# Mutating a nanobody against thioredoxin

The target is thioredoxin from Pirellulaceae, possibly a single domain of the protein.

Target sequence: MVKKISESAFEREVLDADVPVLVDFYANWCAPCRKMTPMLDKLMSEAKGRYKVVKVDTETESELATQYRVTTLPTLIVFTRGRAGKPLVGVQDKLTLMMALGLV

Starting nanobody, numbered sequentially along its chain: EVQLVESGGGLVQPGGSLRLSCTASGMDITDKVTGWYRQAPGNQRELAATIYMDDSIRYADSVKGRFTISRDKNTVYLQMNSLKPEDTAVYYCHLDVQISGDIIEKYWGQGTQVTVSS

Computed backbone of the complex, before any changes:
């Protein structure tokens, strides 16, 4: 399952990571967010150390969501060497996320 | 675009009460996610109370039993009783609207100051 991370762990788990990190900004009540759960779990299971997939609950990590200007749910951002890429707004398909991760 | 207008903030003594209102212009909010966050100086913004689409309610532990959230067709309210100096903060209403099967948009008010001071 995709790991939920807190604001306190974000620097270590995302910004300091040695591989690209796909961050899913979501809320538990958000039905569009849940549409991607099976695909994100599969993408994580296929990583083989090439990238990470994590998620951030925007209700509990509200300041982090504000910092990255998350005004739409879901929003996904790939971080590479601590730098945030272009936000991917709304439900995404696997190919789009693989492209953002640099895999295709 | 939805606009949220907060009112009801102000200065109150410890133990007092205030009622915040937030009106969503031209939108029925009874089937949406809406509520209140607050931010004290130097602190992170935190959830105070939220009503969800199924009318379930979440309160922060620090306000349970003292605050009551409710809503009408276009207005969400926060009744704040037994106020403490620790409740001093800017209170922001929020509204989340599903605009398609793939997208939720989040809206925020400008904030209203609540000051609890002896």
């Amino acid at each position: 399952m995709v790991k939920k991370i807190s604001e306190s762990a974000f620097e270590r788990e995302v910004l300091d990571a040695d591989v690209p990190v796909l961050v899913d900004f979501y809320a538990n009540w958000c039905a569009p967010c849940r549409k991607m759960t099976p695909m994100l779990d599969k993408l994580m299971s296929e990583a083989k150390g090439r990238y990470k997939v994590v998620k951030v609950d925007t209700e509990t990590e509200s300041e982090l969501a504000t910092q990255y200007r998350v005004t739409t749910l879901p929003t996904l951002i790939v971080f590479t060497r601590g730098r945030a890429g272009k936000p991917l707004v709304g439900v995404q398909d696997k190919l789009t996320l693989m492209m953002a991760l640099g895999l295709v | 675009e939805v606009q949220l207008v907060e009112s009801g903030g102000g200065l109150v003594q410890p133990g007092g009460s205030l009622r915040l209102s937030c009106t969503a212009s031209g939108m029925d909010i009874t089937d949406k996610v809406t509520g209140w966050y607050r931010q004290a100086p130097g602190n992170q913004r935190e959830l105070a109370a939220t009503i969800y689409m199924d009318d379930s309610i979440r309160y922060a532990d620090s306000v349970k039993g003292r605050f009551t959230i409710s809503r009408d067709k276009n207005t969400v309210y926060l009744q704040m009783n037994s106020l403490k100096p620790e409740d001093t903060a800017v209170y922001y209403c929020h509204l989340d609207v599903q605009i398609s099967g793939d997208i939720i948009e989040k809206y925020w008010g400008q904030g209203t100051q609540v000051t609890v001071s002896s």

All structures and binding outcomes described here come from computation, not measurement.

## 1. What does K106L do in CDR3?

K106L is predicted to boost binding and becomes the parent sequence. Like the lysine, the nanobody's Leu106 makes a backbone hydrogen bond with target Thr71 and rests against Thr71 and Leu73. Leucine may suit this uncharged patch better, though the binder's framework contacts also shift.

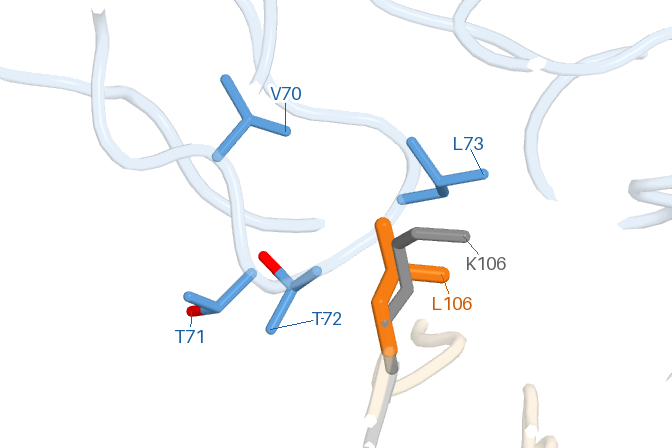
K106L beside target Thr71 and Leu73, with the old side chain gray, the new one orange and target residues blue. The close-ups each come from a single predicted structure, whose polar contacts are dashed; the description keeps to bonds found in a majority of the models.

## 2. How does the CDR3 pair D102L/I104V fare?

This variant is predicted to bind far worse, so the parent sequence stays. Binder residue 102 keeps its contacts with target Val91 but loses its salt bridge to Lys35. Val104 retains the backbone bond to target Leu73 without packing against it. This round alone cannot apportion the blame.

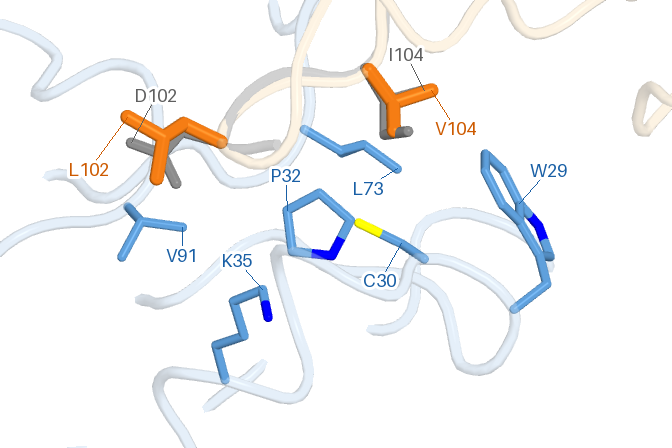
D102L/I104V with target Trp29, Pro32, Lys35, Leu73 and Val91.

## 3. What happens with V33I in CDR1?

V33I is computed to be strongly unfavorable and is dropped. Both side chains lie against target Trp29, but the binder's Gln98 now loses touch with target Pro32. The extra methyl group may disturb a snug fit, although the contacts hardly explain so large an effect.

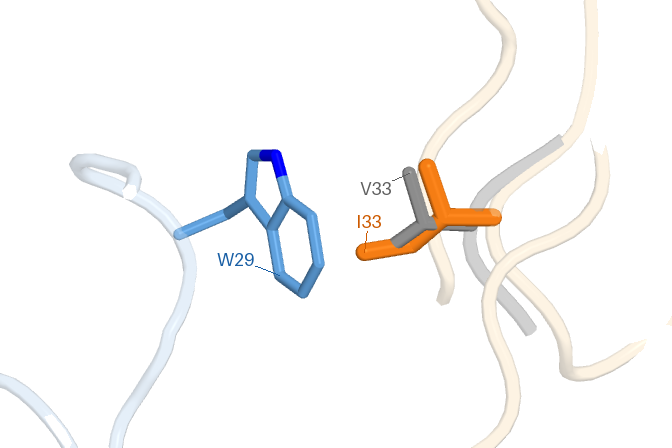
V33I next to target Trp29.

## 4. What is the effect of S100L in CDR3?

S100L is predicted to diminish binding and is not kept. The binder's serine only grazes target Pro32, and leucine finds no lasting partner. Nearby, binder Gln98 and Gly101 lose their contacts with target Pro32 and Lys35, suggesting that the loop shifts.

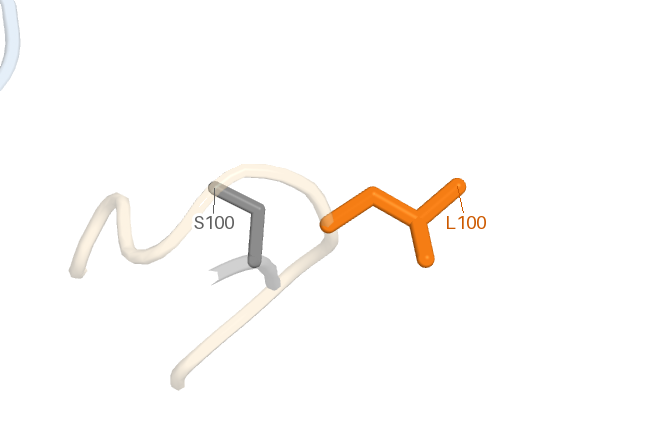
S100L, with no target residue near enough to draw.

## 5. What comes of Y52G/I103V, in CDR2 and CDR3?

The pair is predicted to be highly deleterious and is discarded. In the parent sequence, Tyr52 lies against target Trp29 and Glu59 and hydrogen-bonds to the latter, while Ile103 touches target Thr72. The variant cannot be placed reliably on the target. Removing the tyrosine ring is the more drastic change, but its share is not isolated.

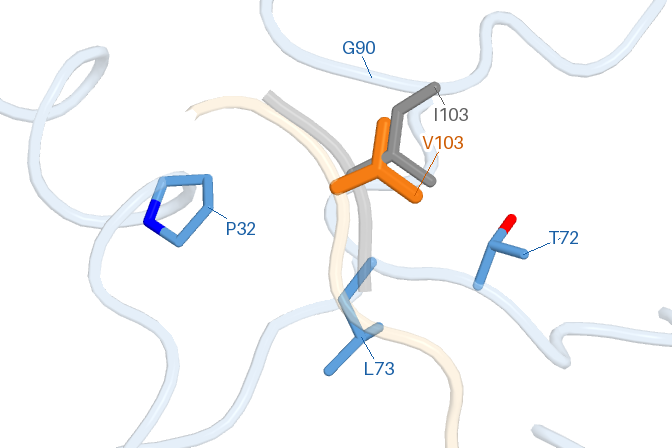
I103V, one mutation of the pair, near target Pro32, Thr72, Leu73 and Gly90.

## 6. How does I104V do alone?

I104V is predicted to be beneficial and joins K106L in the parent sequence. The binder's valine keeps the backbone bond to target Leu73 and the contact with Pro32, while giving up packing against Trp29 and Leu73. Binder Glu105 gains a hydrogen bond to target Thr72, so a smaller side chain may let the strand settle more comfortably. This result points to D102L as the problem in round 2.

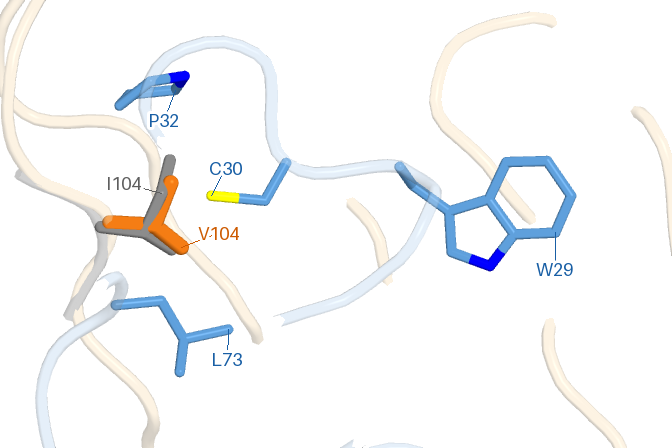
I104V among target Trp29, Cys30, Pro32 and Leu73.

## 7. What about V104M at the same position?

With V104M the nanobody is predicted to bind worse, so valine remains. Methionine preserves the backbone bond and reaches target Trp29, Cys30 and Leu73, but leaves Pro32. Wider contact is not necessarily better: a long, flexible side chain may fit less well than a compact, branched one.

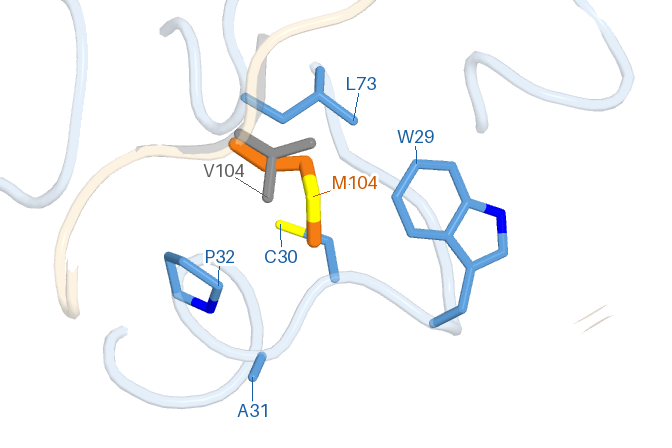
V104M among target Trp29, Cys30, Pro32 and Leu73.

## 8. How does R58Q/G101E, in CDR2 and CDR3, turn out?

R58Q/G101E is predicted to diminish binding sharply and is set aside. In the parent sequence, Arg58 forms a salt bridge with target Glu59, and the Gly101 backbone hydrogen-bonds to target Lys35. The variant has no dependable modelled position. Neutral glutamine cannot make that salt bridge, but either mutation could be responsible.

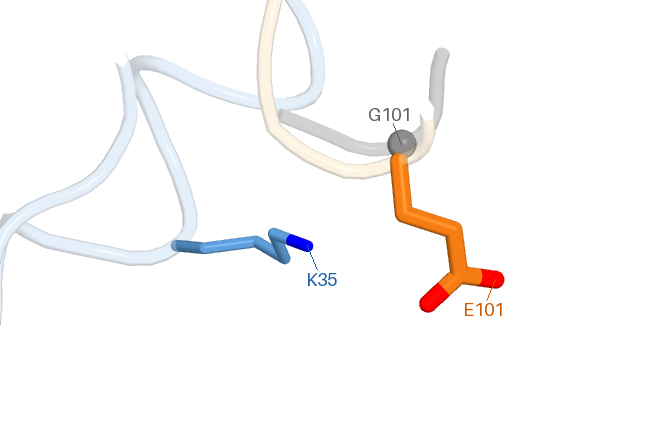
G101E, one mutation of the pair, near target Lys35.

## 9. What does I103K/V104Y do in CDR3?

The combination is computed to be unfavorable, leaving the parent sequence unchanged. Binder Lys103 still touches target Thr72, and Tyr104 spreads across target Trp29, Cys30 and Pro32 with its backbone bond intact. Binder Gln98 loses Pro32, and Arg45 loses its hydrogen bonds to target Ser62. The ring may be too bulky, though the lysine could also contribute.

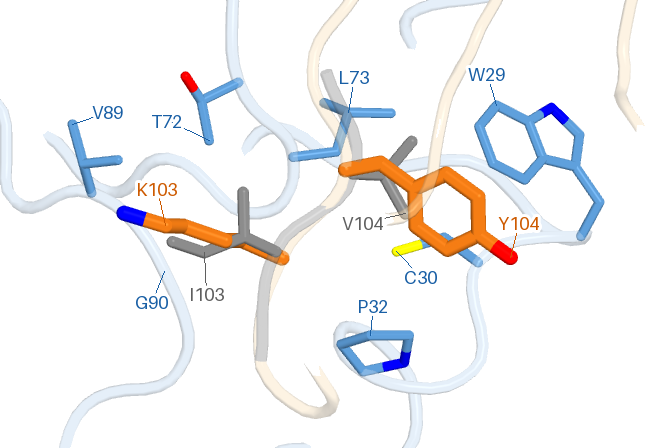
I103K/V104Y with target Trp29, Cys30, Pro32, Thr72 and Leu73.

## 10. What follows from D102A in CDR3?

A much weaker binder is predicted, and D102A is rejected. Alanine keeps the backbone bond and packing with target Val91, so the only contact lost is the salt bridge to target Lys35. Together with round 2, this suggests that the binder needs the negative charge here.

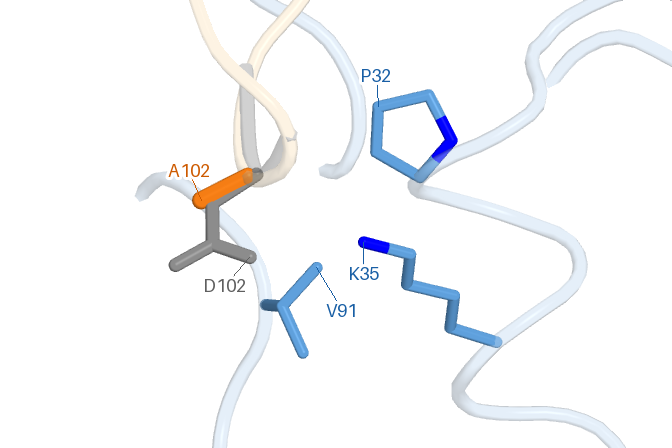
D102A near target Pro32, Lys35 and Val91.

## 11. How does Y52K fare in CDR2?

Y52K is predicted to be severely deleterious, so tyrosine stays. Lysine could in principle pair with target Glu59, but no trustworthy arrangement of the complex emerges. Positive charge apparently cannot replace a side chain that both covers target Trp29 and hydrogen-bonds to Glu59.

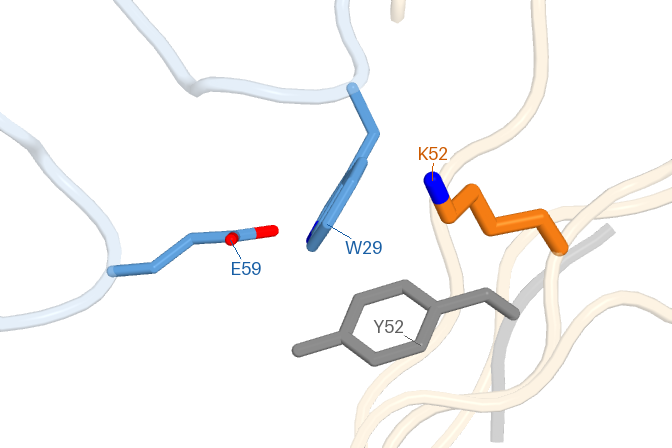
Y52K with target Trp29 and Glu59.

## 12. And what about Y52F?

Y52F is predicted to bind far worse and is not carried forward. Phenylalanine still meets target Trp29 but loses both the hydrogen bond and the packing with Glu59. The binder's framework contacts also rearrange, with Tyr37 bonding to the Glu59 side chain instead of its backbone. The tyrosine hydroxyl thus appears to matter greatly.

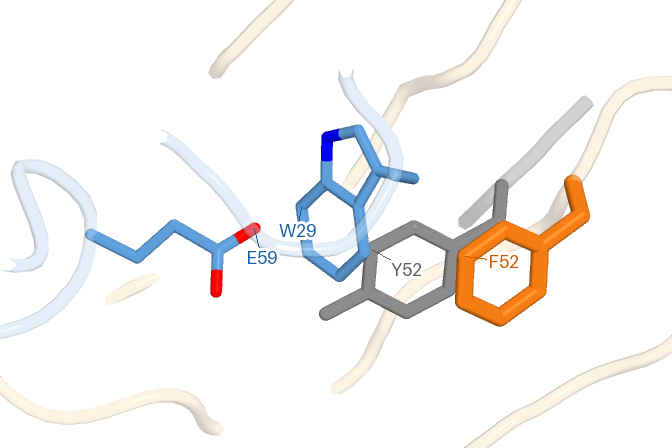
Y52F with target Trp29 and Glu59.

## 13. What happens with S100N in CDR3?

S100N is computed to be very unfavorable, and serine is retained. The nanobody adopts a different pose, in which Asn100 brushes target Lys42, whereas serine brushed Pro32. Such faint contacts do not explain the result. As with leucine, a larger side chain may upset the loop's shape.

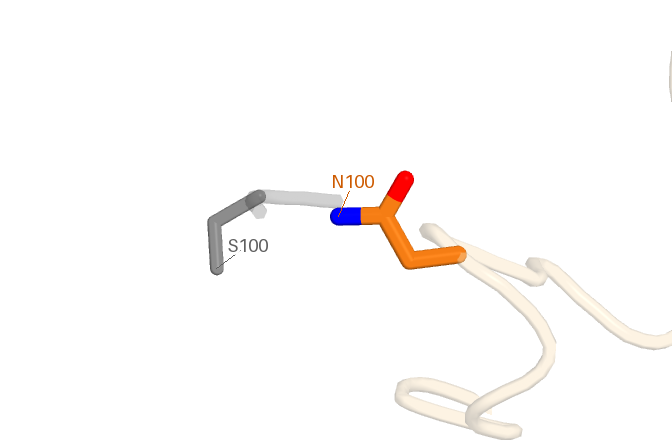
S100N, with the old binder overlaid on the new pose and no target residue near enough to draw.

## 14. What is the effect of D96S/G101D in CDR3?

D96S/G101D is predicted to bind better, and both mutations enter the parent sequence. Binder Asp96 had no stable contact at this stage, whereas Ser96 sits against target Trp29, as binder Met53 now does too. Asp101 keeps the backbone bond to target Lys35. Removing a charge beside tryptophan could help, as could adding one near lysine, but the effects are not separated.

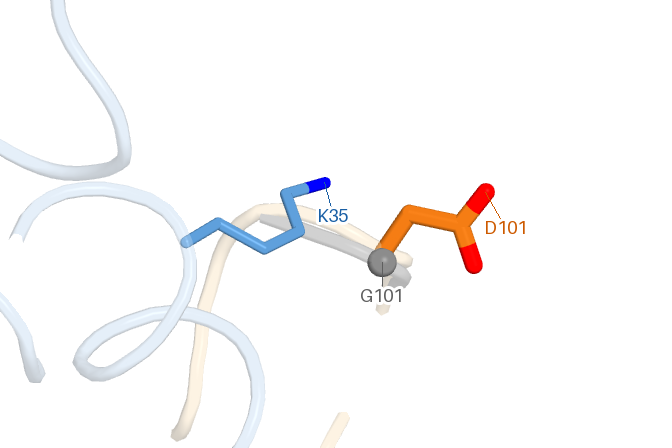
G101D, one mutation of the pair, beside target Lys35.

## 15. How does the CDR3 pair S96F/L106H do?

These mutations are predicted to diminish binding greatly, and neither is kept. The parent sequence has Ser96 against target Trp29 and Leu106 against target Thr71 and Leu73, but the variant yields no credible pose. Phenylalanine may crowd the tryptophan, or the more polar histidine may suit its patch poorly.

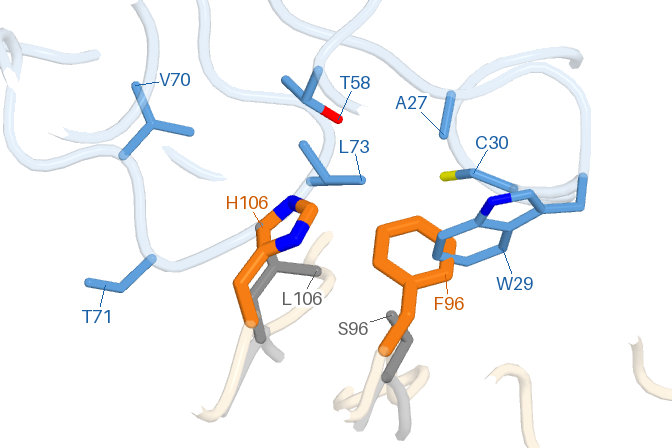
S96F/L106H overlaid on the earlier design's pose, near target Trp29, Thr71 and Leu73.

## 16. What does D101T do in CDR3?

D101T is predicted to be about neutral, and the parent sequence keeps aspartate. Threonine makes the same hydrogen bond to target Lys35, which uses the binder's backbone. Charge therefore seems unimportant at 101, hinting that D96S contributed to the gain in round 14.

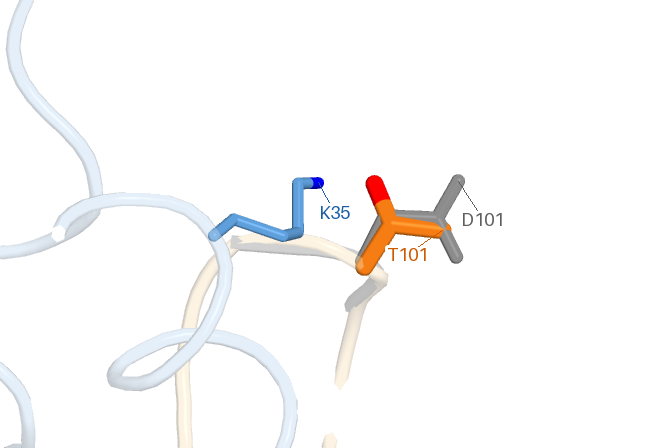
D101T beside target Lys35.

## 17. What comes of Y52K/L106R, in CDR2 and CDR3?

The pair is predicted to be deleterious and is not adopted. This time binder Lys52 touches target Trp29 and forms a salt bridge with Glu59. Arg106 keeps leucine's contacts and adds a hydrogen bond to the target Val70 backbone. However, binder Gln39 and Arg45 lose hydrogen bonds to target Glu63, Ser62 and Thr66. The new polar contacts may not offset these losses, and neither mutation can be singled out.

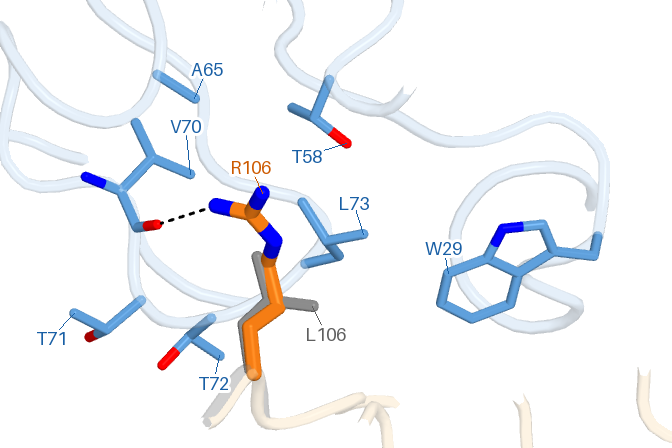
L106R, one mutation of the pair, near target Val70, Thr71, Thr72 and Leu73.

## Which design comes out on top?

The best design, from round 14, carries D96S/G101D/I104V/K106L. It is predicted to bind far better than the starting nanobody, with a confidently modelled interface.

Final sequence: EVQLVESGGGLVQPGGSLRLSCTASGMDITDKVTGWYRQAPGNQRELAATIYMDDSIRYADSVKGRFTISRDKNTVYLQMNSLKPEDTAVYYCHLSVQISDDIVELYWGQGTQVTVSS

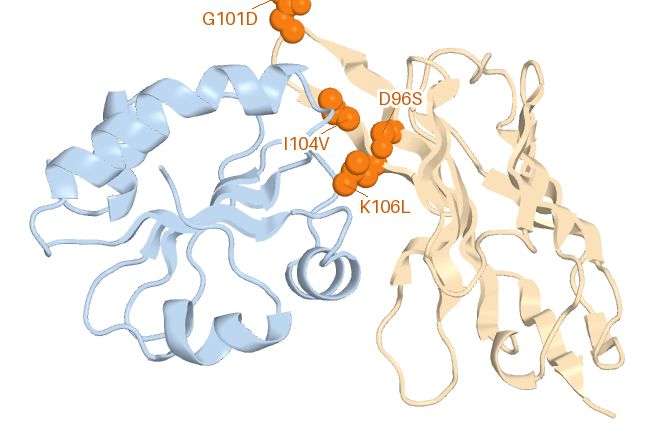
The final complex, with the target pale blue, the nanobody pale orange and the mutated side chains as orange spheres.

## What does this target want from a binder?

The predictions favor a CDR3 strand whose residues 102, 104 and 106 make backbone hydrogen bonds with target Val91, Leu73 and Thr71. Along it, they favor aspartate at 102 to pair with target Lys35, compact valine at 104 against Trp29, Cys30 and Pro32, and hydrophobic leucine at 106. Position 101 accepts aspartate or threonine.

Around target Trp29 and Glu59, the models prefer the binder's Tyr52, with both ring and hydroxyl, and Val33. Ser96 and the Arg58 salt bridge belong to the best design, though neither is tested alone. The untested framework residues Tyr37, Gln39, Gln44, Arg45 and Leu47 extend the interface across target Glu7, Glu59, Ser62, Glu63 and Thr66.

The predictions argue against removing the charge at binder position 102, replacing Tyr52, or enlarging the side chains at 33, 100 and 104, even where a substitution adds contacts.